Edits to an antibody against a bacterial DUF3892 protein

We began with an antibody Fv, a pair of heavy-chain and light-chain variable domains, modelled against a bacterial DUF3892 domain-containing protein. It sat across a target helix and the neighbouring strand and loops.

The target sequence: MAKATKIKLKDGCTSPKSTLEISEIYLEGVNKEGFYTKAAVHDFVKDENVVTVNIGPSYPKLIAVVSPKGEKYVRSEPNDTKDDNLLKLPRV

The starting design: VH: QITLKESGPTLVKPTQTLTLTCTFSGFPPTGRRMEASWIRQPPGKALEWLASITSDDDKYNNPSLKSRLTVTKDTSKNQVVLTMTNMDPVDTATYYCARVRYLDPIVLTLDVWGQGTLVTVSS VL: DIQMTQSPSSLSTSVGDRVTITCRASQGIGEKLAWYQQKPGKAPKLLIYAADSLHSGVASRFSGSGSGTDFTFTISSLQPEDVATYFCQQSYDYPWTFGQGTKLEIK

A model of the two together, with the target as the first chain:
């Protein structure tokens, strides 16, 4: 089962308010583990592949989302509030 | 288990328009995504990619045939449809549809193929 | 367009032998390469995706390797049911293109 374990933020971002500020996500449990762009992770999840966020105890699933400006990204279930579990992952 | 089946005419006259239908069945409970490609294979020759319809209904056509190809989706019938205009005897081939999937996060793959349908173009 | 060149175009070998087929891309395609098996009168069947990943339900004697421009497909021990034509295919850029195929026979 694929899981997100680390994130990279967009250049210049130090205090993200939303998962839109993520540039790349590290995936484990896929054949080639490594960092993927958020757009690639979006398309993978939208294609009905399950990716969990490695933040317990909930380990929420990623949801594919498109911003009003058309930017592909992901967020955790249940929502993308300031406390989105995806933003709690270790940063590189 | 997802299966795909091509249907349409097996004989077409030159200049006519070919319409082929790819019918999806056996969808898993998790979704009904119908991302697909059309590929043809002339007798004894290599496979040629024709067109794809992917996520969010993005469409890509082989540039060598771009103006002749239209790919559409009919979700009510679980069908992806290829339309190819101005058919010529050189277009005689077996036509396949295949499901497009991300089996890897960055690699689109043709993971399930229909059985194919031979289309002959002659007078 | 990205040209995919396979070698050899045909191969005749014995049951139990190791089979190696190569595929060369005219430009770098990363790992966006698949291998298909096609038996006479049948549709292609996916064997390997992302250059080296075995598709679900495919026998472990099949494998793939490579990245960039040079890719290899291997059957570790040829079985009678492996008689087929094998194709590589890149999905790096449109139009997606296939190799010309390698016909594998048992002598």
């Amino acid at each position: 089962m694929a899981k997100a374990t680390k994130i990279k933020l967009k250049d210049g971002c130090t205090s993200p308010k939303s998962t839109l500020e993520i540039s790349e996500i590290y995936l484990e449990g896929v054949n080639k583990e490594g960092f993927y762009t958020k757009a690639a992770v979006h398309d993978f999840v939208k294609d009905e592949n399950v990716v969990t966020v490695n933040i317990g105890p909930s380990y929420p699933k990623l949801i594919a989302v498109v911003s009003p400006k058309g930017e592909k990204y992901v967020r955790s279930e249940p929502n993308d509030t300031k406390d989105d579990n995806l933003l709690k992952l270790p940063r590189v | 288990q997802i299966t795909l089946k091509e249907s349409g005419p097996t004989l077409v006259k030159p200049t006519q328009t070919l319409t082929l239908t790819c019918t999806f069945s056996g969808f898993p409970p998790t979704g009904r995504r119908m991302e697909a490609s059309w590929i043809r294979q002339p007798p004894g020759k290599a496979l040629e990619w024709l067109a794809s319809i992917t996520s969010d209904d993005d469409k890509y056509n082989n540039p060598s045939l771009k103006s002749r190809l239209t790919v559409t989706k009919d979700t009510s019938k679980n069908q992806v449809v290829l339309t190819m205009t101005n058919m010529d005897p050189v277009d005689t081939a077996t036509y396949y549809c295949a499901r497009v999937r991300y089996l890897d996060p960055i690699v689109l793959t043709l993971d399930v193929w229909g059985q194919g349908t031979l289309v002959t173009v002659s007078s | 367009d990205i040209q995919m060149t396979q070698s050899p175009s045909s191969l005749s070998t014995s049951v139990g032998d190791r089979v190696t087929i190569t595929c060369r891309a005219s430009q770098g395609i990363g790992e966006k390469l698949a291998w298909y098996q096609q038996k006479p009168g049948k549709a292609p069947k996916l064997l390997i995706y992302a250059a080296d990943s075995l598709h679900s339900g495919v026998a472990s004697r099949f494998s793939g390797s490579g990245s960039g421009t040079d890719f290899t497909f291997t059957i570790s021990s040829l079985q009678p049911e492996d008689v087929a034509t094998y194709f590589c295919q890149q999905s790096y850029d449109y139009p997606w293109t296939f190799g010309q195929g390698t016909k594998l026979e048992i002598k």

Positions are numbered sequentially along each chain, not by an antibody scheme. The heavy-chain loops CDR-H1 and CDR-H2 faced the target's charged stretch of K46, D47 and E48, while CDR-H3 reached from target D47 and N49 to the aromatic Y36 and F44. The light chain met a target loop at N31 and K32. All the structures and binding effects here were computed, and would need experiments to confirm them. Each candidate was made from, and compared with, the best design so far.

1. The first candidate changed Y to N at heavy-chain position 102, in CDR-H3. The tyrosine had rested against target D43 and D47, its backbone hydrogen-bonding to D47 and N49. The edit rendered the binder less potent in the prediction, and we kept the starting design. The model could not place the variant reliably, so we could only infer that the ring had helped seat the loop on the helix.

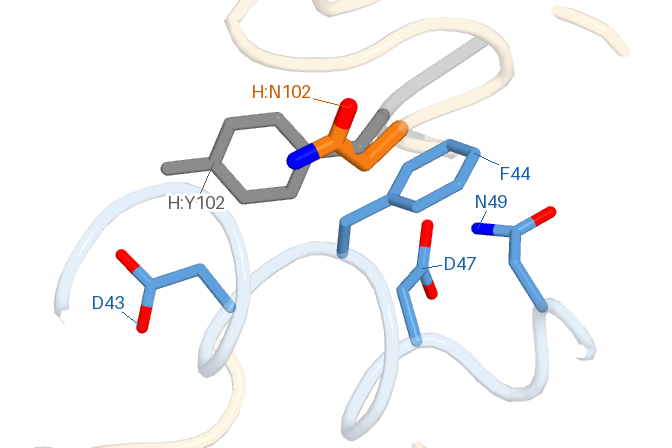
Y to N at heavy-chain position 102, with the old side chain gray, the new one orange, and target D43, F44, D47 and N49 blue. Dashes in these pictures mark polar contacts in a single prediction; some don't hold up in repeat predictions, and the text doesn't count them.

2. Next came E to N at heavy-chain position 35, in CDR-H1, where the glutamate had lain close to another negative charge, target D47. With this edit made, recognition of the target was predicted to improve greatly, and we carried it forward. The asparagine hydrogen-bonded to D47, and the backbone of heavy-chain R32 gained a hydrogen bond to target E48. A neutral amide had probably turned repulsion into attraction.

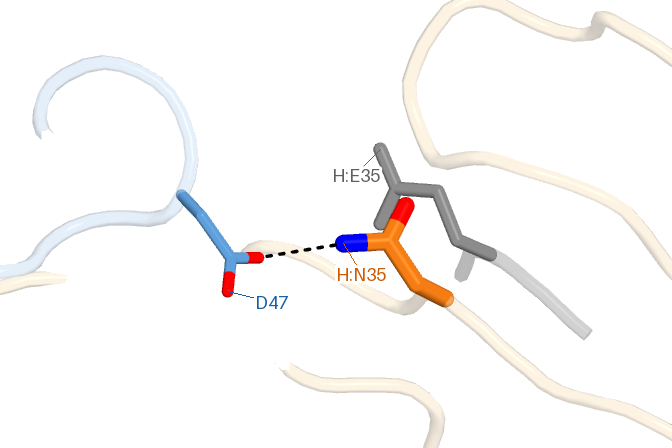
E to N at heavy-chain position 35, beside target D47.

3. We then changed R to N at heavy-chain position 101, in CDR-H3. The arginine had formed a salt bridge with target D47 and hydrogen bonds to that residue's backbone and to target N49. The edit was worth a look because it severely impaired predicted binding, and we dropped it. The asparagine only grazed N49, probably lacking the reach for those bonds. Nearby contacts shifted, and a new salt bridge from heavy-chain R33 to target D47 did not compensate.

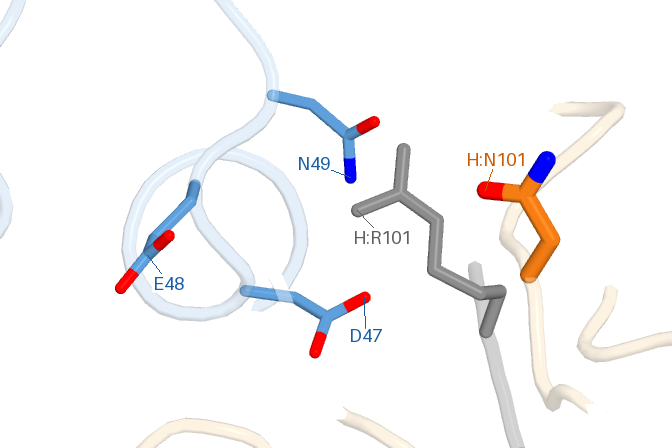
R to N at heavy-chain position 101, with target D47, E48 and N49.

4. This candidate changed I to P at heavy-chain position 106, where the CDR-H3 isoleucine had leaned on target Y36. We looked, and the predicted call was much reduced binding, so isoleucine stayed. No dependable bound arrangement emerged. Proline restricts the backbone and removes its amide hydrogen, which may have distorted the loop.

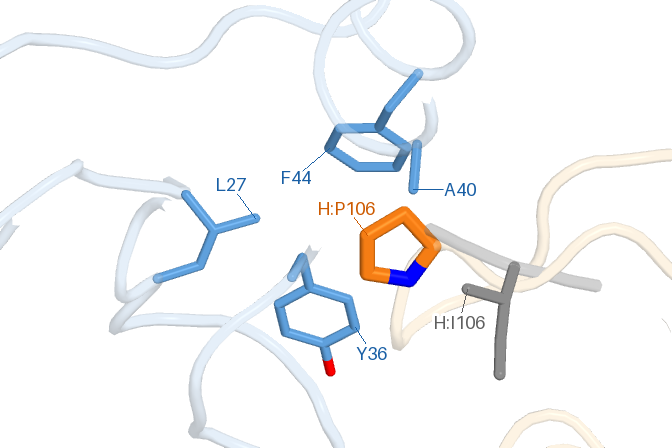
I to P at heavy-chain position 106, with target L27, Y36, A40 and F44.

5. Two heavy-chain edits came together, R to I at position 101 and P to S at position 105. The arginine had bonded to target D47 and N49, and the proline had nestled against target Y36 and F44. The variant's predicted affinity decreased sharply, and neither edit was kept. Its placement was uncertain. Both polar bonds and nonpolar packing may have suffered, but we could not apportion the loss.

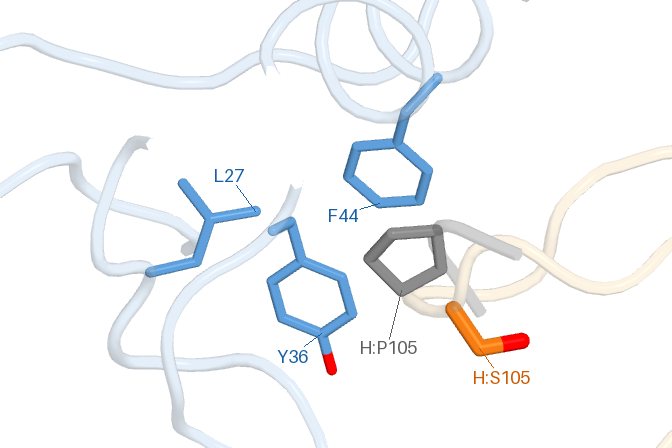
P to S at heavy-chain position 105, laid onto the earlier design's pose, with target L27, Y36 and F44.

6. We next tried R to S at heavy-chain position 101, again replacing the partner of target D47 and N49. Owing to this edit, the modelled complex weakened, and arginine remained. Serine scarcely reached D47, although heavy-chain P105 picked up target V30. A short side chain again seemed unable to span the gap, but the contacts did not explain why serine cost less than asparagine.

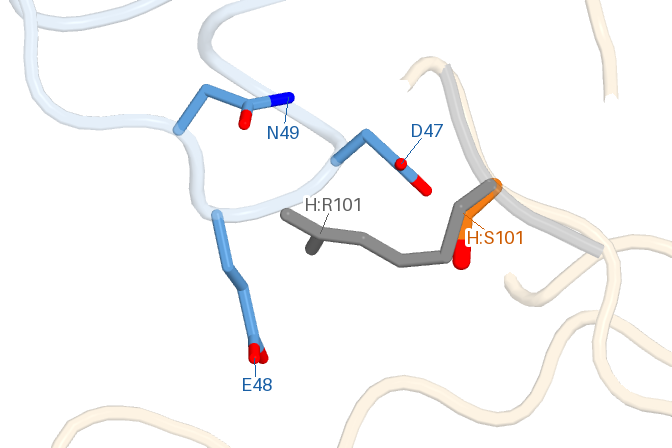
R to S at heavy-chain position 101, with target D47, E48 and N49.

7. This candidate paired G to Y at heavy-chain position 31 with D to L at heavy-chain position 104. The glycine had only brushed target E48, and the aspartate target K32, Y36 and F44. Together the edits rendered the binder more potent in the prediction, and both went forward. The tyrosine settled against E48, and the leucine against target V30, N31 and K32. Heavy-chain P105 gained target A40, I106 shifted there from target Y36, and heavy-chain R101 lost its bond to the target backbone. Fuller packing probably helped, though neither edit was tested alone.

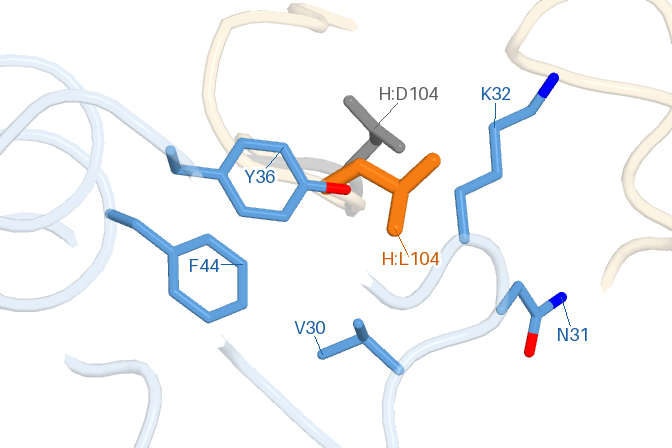
D to L at heavy-chain position 104, with target V30, N31, K32, Y36 and F44.

8. Then came P to Y at heavy-chain position 105, where the proline sat among target Y36, A40 and F44. With this edit made, recognition was expected to deteriorate badly, so we retained proline. The model found no convincing fit. Tyrosine may have been too bulky for the patch, or the loop may have needed proline's rigidity.

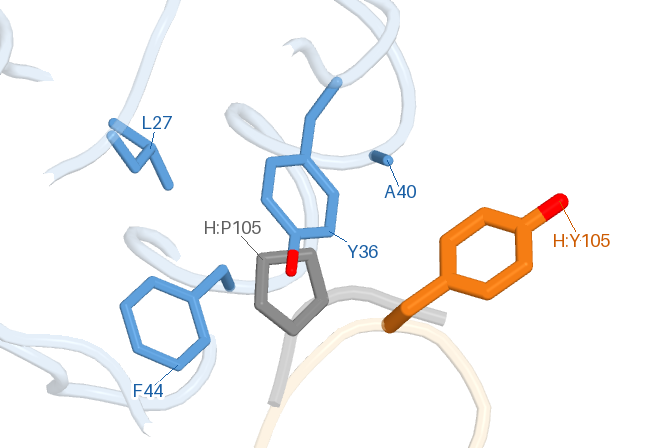
P to Y at heavy-chain position 105, with target L27, Y36, A40 and F44.

9. We changed Y to F at heavy-chain position 31, removing the hydroxyl from the ring lying against target E48. The edit merited a look because it hardly moved predicted binding, and tyrosine stayed. Phenylalanine covered the same residue, while heavy-chain R33 and R101 each gained a hydrogen bond. The hydroxyl appeared dispensable.

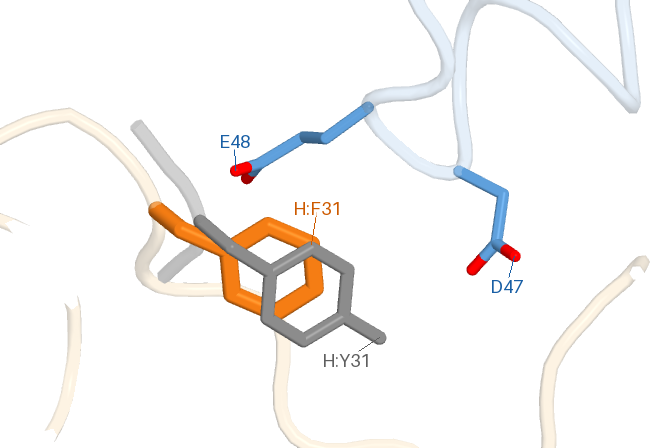
Y to F at heavy-chain position 31, with target D47 and E48.

10. In CDR-H2 we changed D to Y at heavy-chain position 56, whose aspartate had made a salt bridge with target K46. The predicted call on this one was greatly reduced binding, and we set it aside. Tyrosine lay against K46, and heavy-chain R33 gained a salt bridge with target E48. Apparently neither made up for losing the lysine's charge partner.

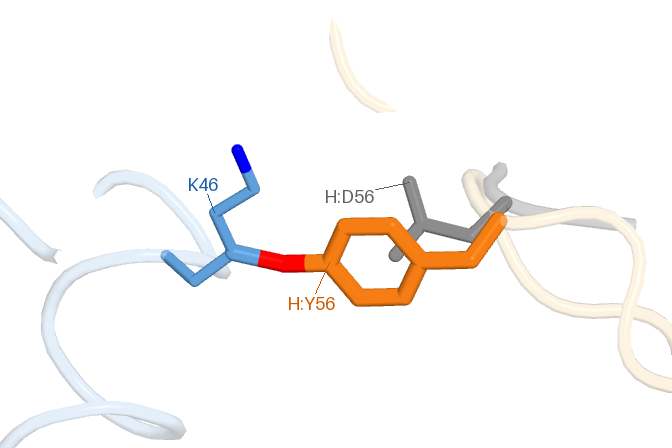
D to Y at heavy-chain position 56, beside target K46.

11. Another candidate changed Y to H at heavy-chain position 31, where tyrosine still rested on target E48. The variant's predicted affinity was roughly maintained, leaving the best design so far unchanged. Histidine also rested on E48, to which the backbone of heavy-chain R33 added a hydrogen bond. The kind of ring seemed to matter little.

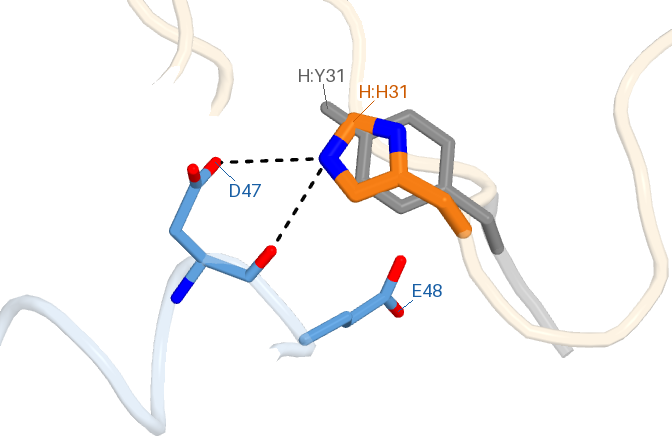
Y to H at heavy-chain position 31, with target D47 and E48.

12. We next changed I to G at heavy-chain position 106, where isoleucine now contacted target A40. Owing to this edit, the modelled complex strengthened, and it became the best design so far. Glycine hardly met A40, and heavy-chain R101 lost its salt bridge with target D47, so the contacts did not explain the gain. Perhaps backbone freedom let the loop settle, which would also fit the earlier result with proline here.

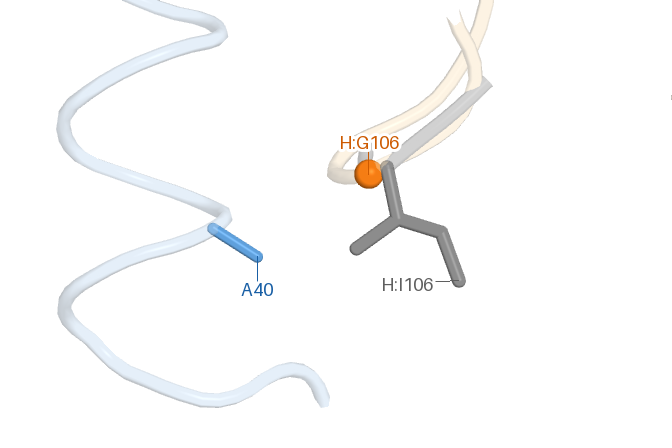
I to G at heavy-chain position 106, beside target A40.

13. This candidate combined Y to G at heavy-chain position 31 with S to T at light-chain position 53, in CDR-L2. The tyrosine had covered target E48, and the serine had skimmed target N31 and K32. The pair rendered the binder neither clearly more nor less potent in the prediction, and neither was kept. Glycine largely let go of E48, threonine pressed against N31, and heavy-chain R33 and R101 gained hydrogen bonds to the target backbone. The edits may both have been minor, or may have cancelled.

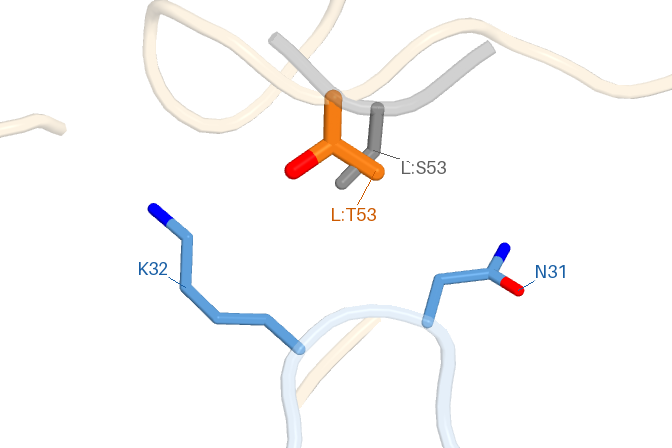
S to T at light-chain position 53, with target N31 and K32.

14. Also in CDR-L2, we changed D to W at light-chain position 52, which had held a salt bridge with target K32. With this edit made, recognition was predicted to continue about unaltered, and aspartate stayed. Tryptophan made only glancing contact with K32, and light-chain A50 lost its backbone hydrogen bond to that lysine. Light-chain E31, also paired with the lysine, may have cushioned the loss.

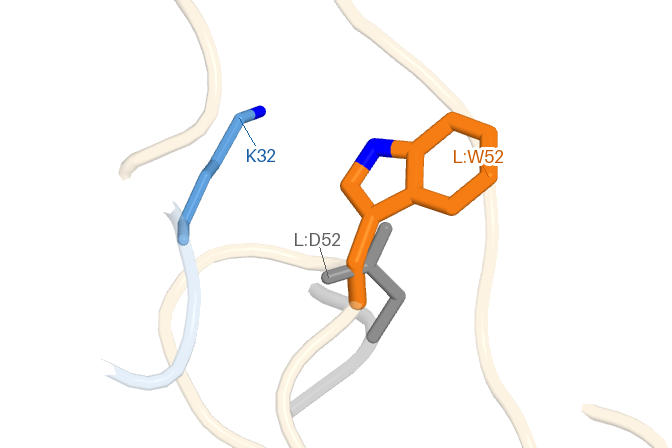
D to W at light-chain position 52, beside target K32.

15. We changed A to L at light-chain position 50, where alanine had touched target K32 and hydrogen-bonded to it through the backbone. The edit was worth a look because it left predicted binding about where it was, and we kept alanine. Leucine preserved the packing without the hydrogen bond, suggesting that this bond contributed little.

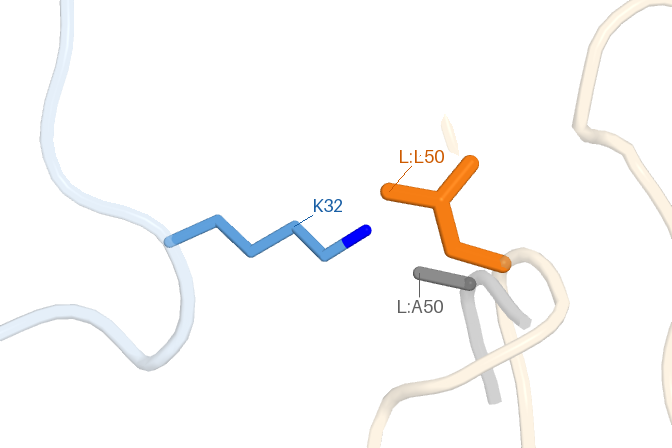
A to L at light-chain position 50, beside target K32.

The best design overall was candidate 12, with a confidently modelled interface and far better predicted binding than the start. It carried four heavy-chain edits: G to Y at position 31, E to N at position 35, D to L at position 104 and I to G at position 106.

Its sequence: VH: QITLKESGPTLVKPTQTLTLTCTFSGFPPTYRRMNASWIRQPPGKALEWLASITSDDDKYNNPSLKSRLTVTKDTSKNQVVLTMTNMDPVDTATYYCARVRYLLPGVLTLDVWGQGTLVTVSS VL: DIQMTQSPSSLSTSVGDRVTITCRASQGIGEKLAWYQQKPGKAPKLLIYAADSLHSGVASRFSGSGSGTDFTFTISSLQPEDVATYFCQQSYDYPWTFGQGTKLEIK

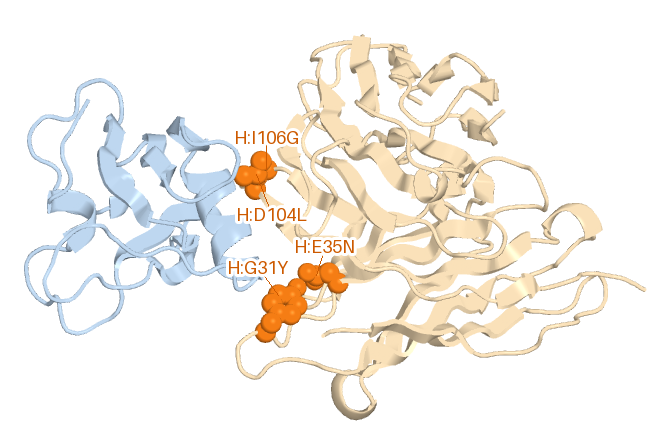
The whole final complex, with the target pale blue, the binder pale orange, and side chains that differ from the start as orange spheres.

So what did this target want? Along its charged stretch, the predictions favored a neutral hydrogen-bonding side chain at heavy-chain position 35 facing target D47, and an acid at heavy-chain position 56 facing target K46. In the heavy chain's CDR-H3, they favored the long, polar R101 reaching target N49, the aromatic Y102 on the helix, and the compact P105 against target L27, Y36, A40 and F44, followed by a flexible glycine. Heavy-chain L104 and Y31 helped as a pair, though position 31 accepted other rings. The light-chain positions tested near target N31 and K32 were tolerant.

The predictions argued against an acid at heavy-chain position 35, trading the charge at 56 for a ring, short side chains at 101 or 102, a bulky ring at 105, and proline at 106.